The target is FlgN from Lachnospiraceae, possibly a single domain of the protein, and the binder is a nanobody directed at a mostly helical site.

Target sequence: MDHYTEFISLIHDFIDLFRSLTTVEQQKLDAAVANDLSILEDCMKKEQAFVLRLRGLEQQRDTLQRKLKMKDLKFREILSRVPDEVKEELTPLFQELSEKVRIFQSINASAQDAISVNLHKIQSVLNSGQPDAGVYSASGTNKPDETHFTNRFV

Starting nanobody: EVQLVESGGGLVQPGGSLRLSCAASGFTISFAAMAWFRQAPGKEREGVSGIETFDGTTYYADSVKGRFTISSDNAKNTVYLQMNSLRPEDTAVYYCARVRRIDDGIISPSDASYWGKGTLVTVSS

Here is the predicted structure of the unmutated complex.
Amino acid sequence: MDHYTEFISLIHDFIDLFRSLTTVEQQKLDAAVANDLSILEDCMKKEQAFVLRLRGLEQQRDTLQRKLKMKDLKFREILSRVPDEVKEELTPLFQELSEKVRIFQSINASAQDAISVNLHKIQSVLNSGQPDAGVYSASGTNKPDETHFTNRFV
Amino acid sequence: EVQLVESGGGLVQPGGSLRLSCAASGFTISFAAMAWFRQAPGKEREGVSGIETFDGTTYYADSVKGRFTISSDNAKNTVYLQMNSLRPEDTAVYYCARVRRIDDGIISPSDASYWGKGTLVTVSS
């Protein structure tokens, strides 16, 4: 059972990581909206450090799953293969982890959108000596109709 | 800036194989669901395959099940599509995309946040 205890502890580590990532990602979104490039850069550096931790936890997960003879199994498959006592403990943890990941992903997507808008504003400022509106207003706005590039989505 | 760069397309005979790659930058694919779409001439863009990169869950359109395999290498920030037993009807421009979600295995273009520029796959004798 030592390896199952280690695996449960690892799932807690993932939950803690995504909780911390979500906090940083919210700060990153706020900085991007506020056009605060100093705070944005700091958030991106923190995010990179958490990415390295995530890769380390993923490597630990691969090692533990191999030791448990569960190599490459997905969460639902793991639940079908572990003892009932372990399954009872892991089920709410996998649910919590999945929720934390979804919340983080939503905020991350919003932050990426805000950064994309700010990149256009930064480029506009850099081109102030040449106010060629064609950089972002050849179509009249900084928000060109990107949906017209693609056919109707189904 | 988010960028998705597809590669690996080309001309191949029916029954042949190709492996497409999608290199992502400006975000970490571990944070996202990723998908391949395709658009044949005169057709609407359709979902082909998707992956939840965090837990490795994969999804396939019925037309490609058993022939195509999606995978990711999170350390390289890259998604792959292995296409085997190719048919003329697989001829299309293939796009990599970041998607907000994959609802019950449904891979919809309306869920895509960012698109690559595409890579052409032609299956012809």

At the outset, binder Phe31 rests against target Leu21, Glu47, Val51 and Phe104, while binder Phe54 meets a hydrophobic patch of target Phe14, Phe18, Phe75, Leu97 and Val101. The site also includes the target's polar Gln105, Asn108 and Gln112.

All structures and binding outcomes here are computational estimates, and none has been measured. Each mutant is compared with its parent, the best design so far.

## Mutant 1

The binder gets tryptophan in place of Pro109, which has no steady target contact, and asparagine in place of Tyr114, which lies against target Gln112. With these substitutions, it is predicted to hold the target less firmly, and the parent stays. No reliable pose emerges. Losing the aromatic contact may matter, but the two changes cannot be separated.

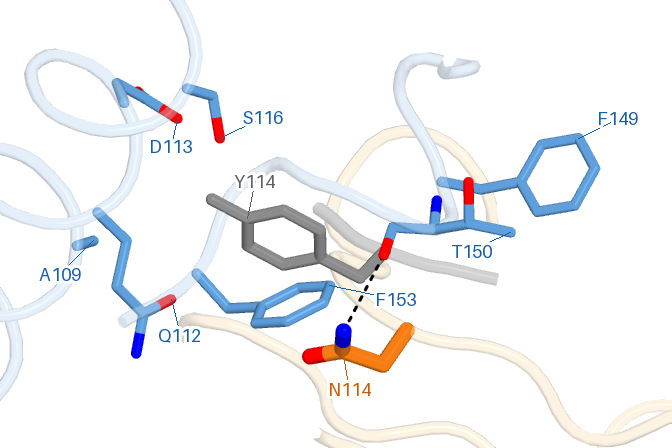
Asparagine in place of binder Tyr114 near target Gln112, Asp113 and Ser116, with the old side chain gray, the new one orange and target residues blue. These views use one predicted model apiece and draw its polar contacts as dashes; only those that persist from model to model count as bonds in the text.

## Mutant 2

Glutamine goes in place of Asp55, which grazes target Lys74, and isoleucine in place of Val99, which makes no lasting contact. The pair is predicted to make the nanobody bind better, and this mutant becomes the parent.

Gln55 settles against target Phe75 and Ser98, while Ile99 remains out of contact. The pose shifts, adding a hydrogen bond from the binder's Ala32 backbone to target Gln105 and a salt bridge from binder Glu52 to target Arg102. A longer, neutral side chain may suit this partly hydrophobic surface, though Ile99 could contribute indirectly.

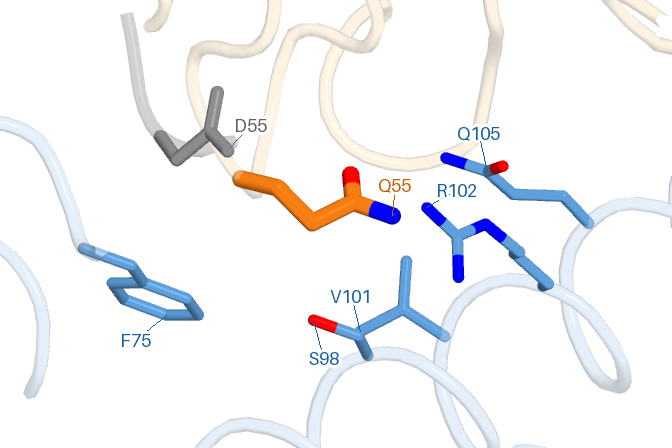
Glutamine in place of binder Asp55, with target Phe75, Ser98, Val101, Arg102 and Gln105.

## Mutant 3

This mutant has arginine in place of Ser30 and leucine in place of both Phe54 and Arg98. Ser30 brushes target Leu54, Glu58 and Gln105, Phe54 covers the hydrophobic patch, and Arg98 hydrogen-bonds to target Asn108. The variant probably binds far worse, going by the prediction, and is dropped. Its placement is uncertain. Leucine offers less surface than phenylalanine and lacks arginine's hydrogen-bond donors, so either loss could contribute.

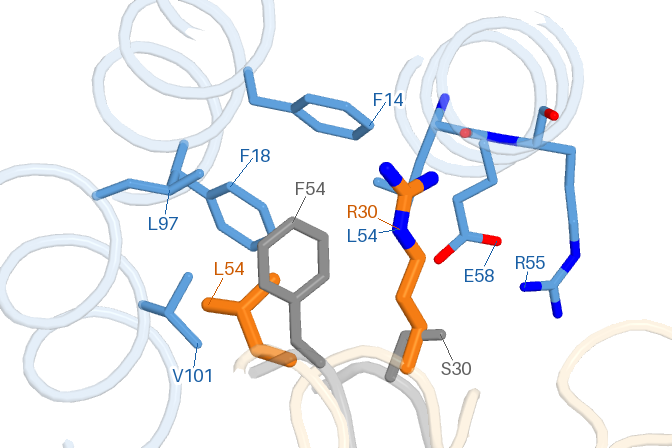
Leucine in place of binder Phe54 and arginine in place of Ser30, overlaid on the parent's pose near target Phe14, Phe18, Glu58 and Val101.

## Mutant 4

Phenylalanine goes in place of Ile29, and isoleucine in place of both Thr53 and Ser113. Of the old residues, only Ser113 reaches the target, skimming its Asp113. All told, the variant is predicted to bind far more strongly, and it becomes the parent.

Ile113 rests on target Ala109, Ile53 grazes target Gln105, and Phe29 has no steady contact. In the shifted pose, binder Gln55 leaves target Phe75 and hydrogen-bonds to Gln105. Added nonpolar packing plausibly helps, but no substitution is tested alone.

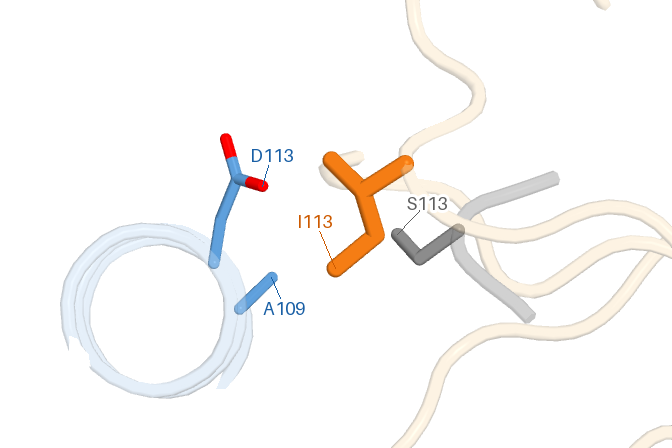
Isoleucine in place of binder Ser113, with target Ala109 and Asp113.

## Mutant 5

Asparagine goes in place of Ser30, which lightly touches target Leu54 and Gln105. According to the prediction, this makes the binder worse at holding the target, so serine stays. Asn30 hydrogen-bonds to target Glu58, and as the pose moves, binder Phe31 reaches target Leu54 and binder Arg98 bonds to target Gln112. These gains do not explain the decline.

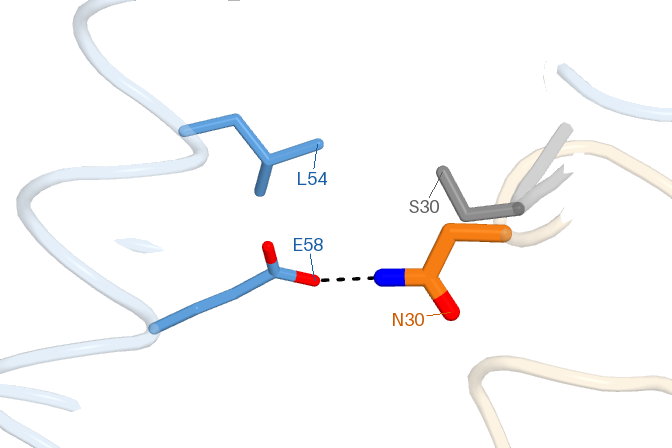
Asparagine in place of binder Ser30, with target Leu54 and Glu58.

## Mutant 6

Histidine goes in place of the lightly engaged Ser30, and phenylalanine in place of Glu52, the salt-bridge partner of target Arg102. With both, the binder is expected to hold the target far less firmly, and neither is kept. In an altered pose, His30 skims target Glu58 and Gln105. Phe52 still lies against Arg102 but cannot pair with its charge, a likely source of the loss.

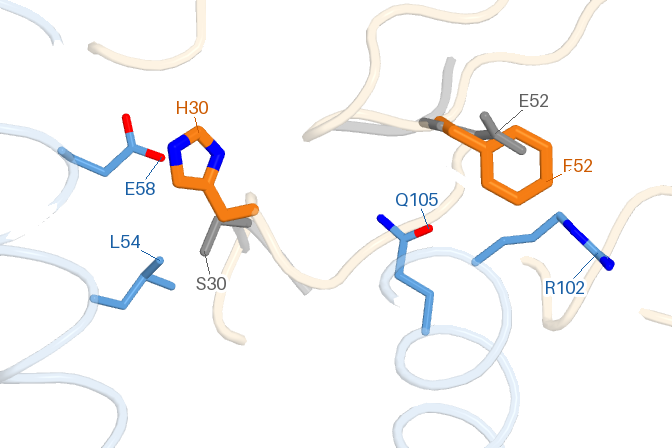
Phenylalanine in place of binder Glu52 and histidine in place of Ser30, with target Leu54, Glu58, Arg102 and Gln105.

## Mutant 7

Arginine goes in place of both Gln55 and Ile106, and glycine in place of Arg101. Gln55 touches target Val101 and hydrogen-bonds to Gln105, Arg101 bonds to target Ser106, and Ile106 has no steady contact. The set is computed to make the nanobody bind far worse, and the parent stands.

Arg55 only brushes target Ser98 and Val101, while Gly101 and Arg106 make no lasting contact. The pose shifts, and despite gains at binder Thr28 and Phe31, the Glu52 salt bridge breaks and binder Arg98 and Arg100 leave target Ala109. Disrupted polar pairing probably contributes.

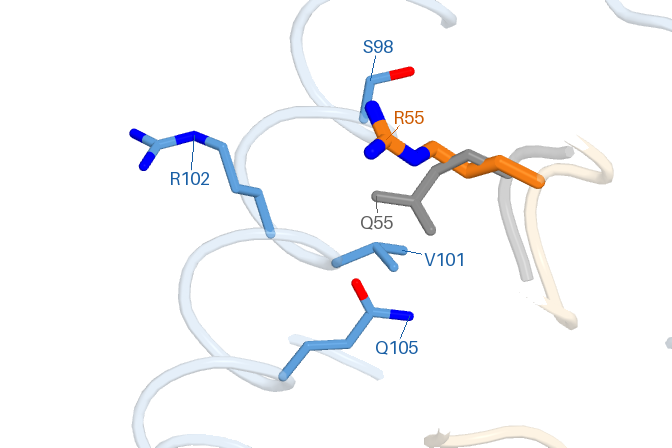
Arginine in place of binder Gln55, with target Ser98, Val101, Arg102 and Gln105.

## Mutant 8

Isoleucine goes in place of Ala33, which has no steady target contact. The modelled variant probably binds far better, and it becomes the parent. Ile33 presses against target Gln105. As the pose adjusts, binder Gln55 gains a hydrogen bond to the target's Ser98 backbone, and the binder's Gly26 backbone loses one to target Gln112. The larger, branched side chain seems to fill space that alanine leaves open.

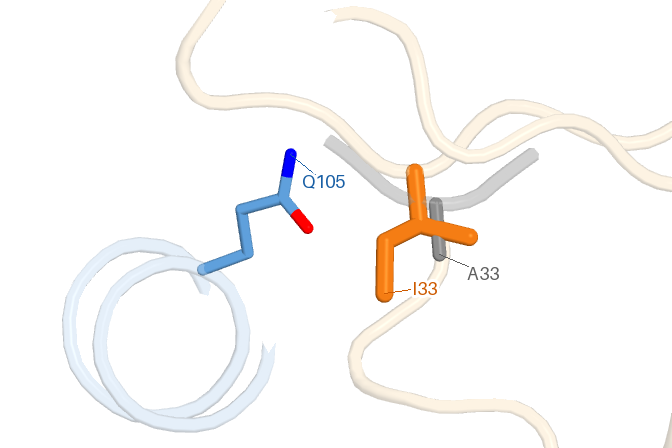
Isoleucine in place of binder Ala33, with target Gln105.

## Mutant 9

Aspartate goes in place of Phe31, tryptophan in place of Gly56, and glutamine in place of Ile113. Phe31 sits among target Leu21, Glu47, Val51, Phe104 and Asn108, Gly56 grazes target Lys74, and Ile113 meets target Ala109 and Asp113. All told, the variant is predicted to bind far more weakly and is discarded. No dependable pose is found. A carboxylate should fit poorly among nonpolar residues and beside Glu47, though all three changes may contribute.

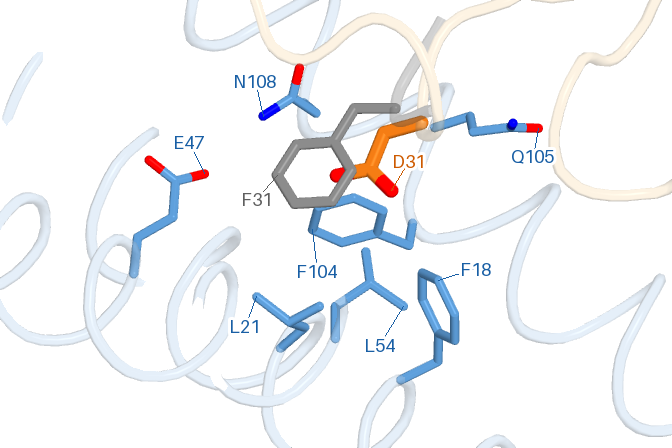
Aspartate in place of binder Phe31, overlaid on the parent's pose near target Leu21, Glu47, Phe104 and Asn108.

## Mutant 10

Valine goes in place of Ser30, whose backbone now hydrogen-bonds to target Gln105, and aspartate in place of Gly56, beside target Lys74. According to the prediction, the binder is no better or worse at holding the target, so the parent stays. Val30 keeps the backbone bond, and Asp56 forms a salt bridge with Lys74. Binder Arg100 loses its hydrogen bond to target Ser110, perhaps offsetting any gain.

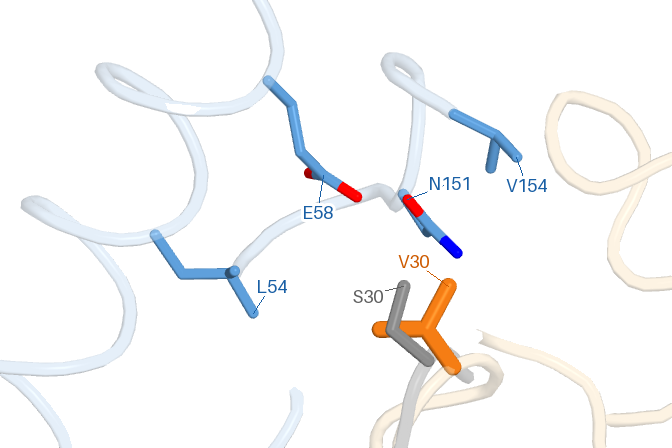
Valine in place of binder Ser30, with target Leu54, Glu58, Asn151 and Val154.

## Mutant 11

Aspartate goes in place of Ser30 and tyrosine in place of Gly56, which touch target Gln105 and Lys74 respectively. With these, the modelled binder holds the target about as firmly, and the parent remains. Asp30 preserves the backbone bond but approaches the like-charged target Glu58, while Tyr56 leans on Lys74. A shift restores binder Gly26's bond to target Gln112 and parts binder Phe31 from target Glu47. These effects may cancel.

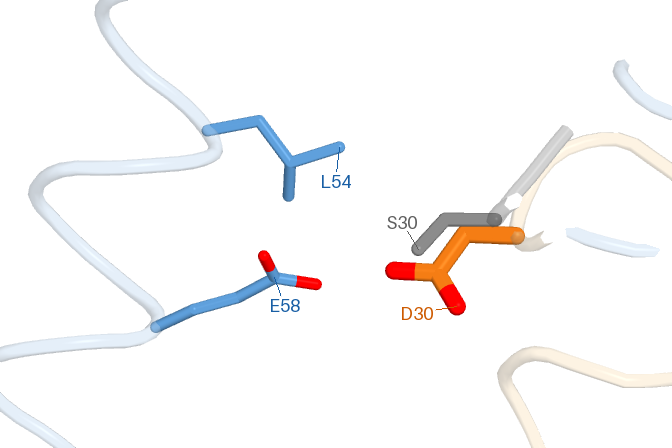
Aspartate in place of binder Ser30, with target Leu54 and Glu58.

## Mutant 12

Asparagine goes in place of Gly26, tyrosine in place of Ser30, and serine in place of Tyr114. Gly26 skims target Gln112, Ser30's backbone bonds to target Gln105, and Tyr114 hydrogen-bonds to target Ser116. The trio is predicted to make the nanobody bind worse and is not kept. In a shifted pose, binder Tyr30 and Phe31 meet target Leu54, but Asn26 and Ser114 have no steady partners. The lost hydrogen bonds may outweigh the new packing.

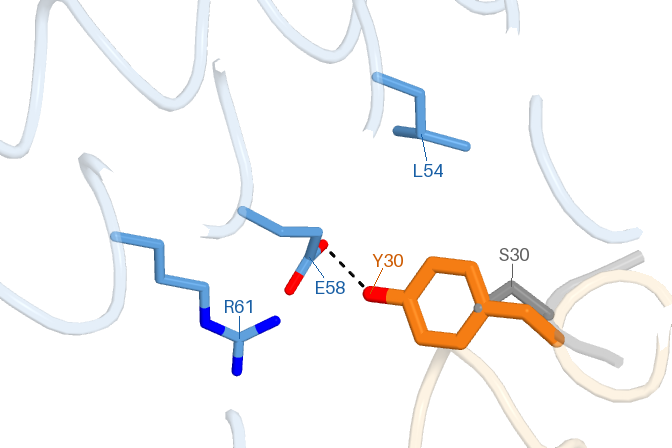
Tyrosine in place of binder Ser30, with target Leu54, Glu58 and Arg61.

## Mutant 13

The sole substitution is aspartate in place of Gly56, which brushes target Lys74. As modelled, the variant probably binds about equally, and glycine stays. Asp56 lies against Lys74, this time without a salt bridge, and binder Gln55 loses its bond to the target's Ser98 backbone. Contact with this flexible loop lysine appears to add little.

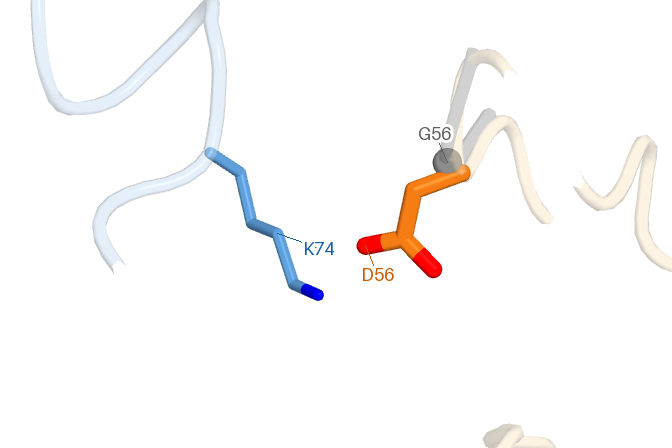
Aspartate in place of binder Gly56, with target Lys74.

## Mutant 14

Tryptophan goes in place of Tyr114, which hydrogen-bonds to target Ser116. All told, the variant is expected to bind no differently, and the parent is retained. Trp114 rests on target Gln112, while binder Phe31 trades target Glu47 for Leu54. Ring packing may compensate for the missing bond.

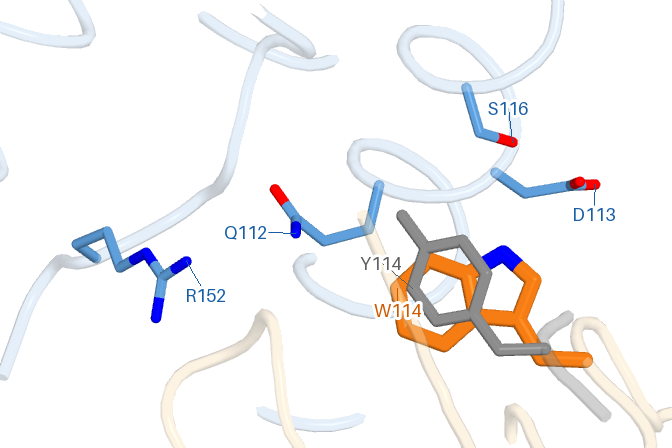
Tryptophan in place of binder Tyr114, with target Gln112, Asp113, Ser116 and Arg152.

## Mutant 15

Glutamine goes in place of Phe31, which contacts target Leu21, Glu47, Val51, Phe104 and Asn108. According to the prediction, this makes the binder far worse at holding the target, so phenylalanine stays. No trustworthy pose emerges. The single substitution suggests that this largely nonpolar pocket needs a bulky hydrophobic occupant, consistent with mutant 9.

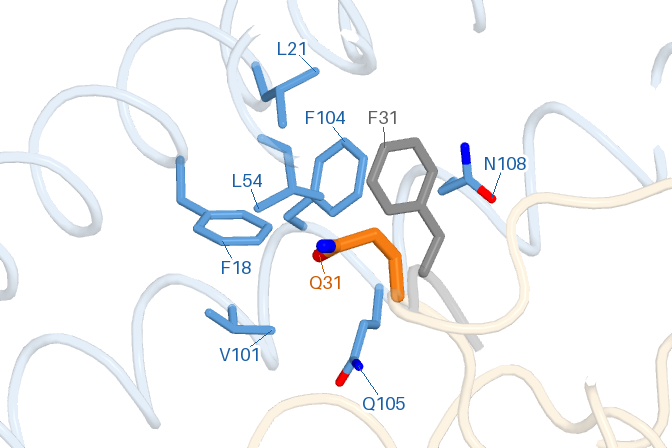
Glutamine in place of binder Phe31, overlaid on the parent's pose near target Leu21, Phe104 and Asn108.

## The best design

Mutant 8 is best overall, with a confidently modelled interface and far better predicted binding than the start. It carries the new residues Phe29, Ile33, Ile53, Gln55, Ile99 and Ile113.

Final sequence: EVQLVESGGGLVQPGGSLRLSCAASGFTFSFAIMAWFRQAPGKEREGVSGIEIFQGTTYYADSVKGRFTISSDNAKNTVYLQMNSLRPEDTAVYYCARIRRIDDGIISPSDAIYWGKGTLVTVSS

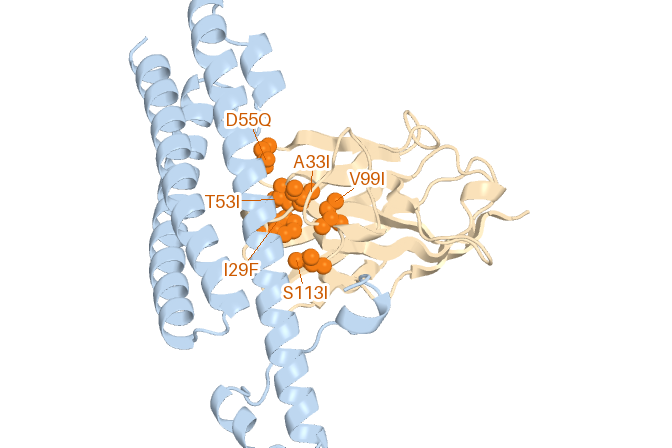
The final complex, with the target pale blue, the binder pale orange and side chains that differ from the start as orange spheres.

## What the target wants

The predictions favor binder Phe31 and Phe54 as hydrophobic anchors, although only Phe31 is tested alone. They also favor surrounding target Gln105 with branched bulk from Ile33, a neutral amide from Gln55 and backbone hydrogen bonds from binder positions 30 and 32.

Along the same helix, the favored design pairs acidic Glu52 with target Arg102 and sets nonpolar Ile113 on target Ala109. Binder Arg98, Arg100 and Arg101 hydrogen-bond to target Asn108, Ser110 and Ser106 respectively, and Arg100 also forms a salt bridge with target Asp113. The individual worth of these contacts is untested.

Binder position 114 accepts tyrosine or tryptophan, while reaching for target Lys74 brings no predicted gain. The predictions argue against polar residues at binder position 31 and asparagine at 30 and, less directly, against shrinking Phe54 or Tyr114 or removing the polar contacts of Glu52, Gln55, Arg98 and Arg101.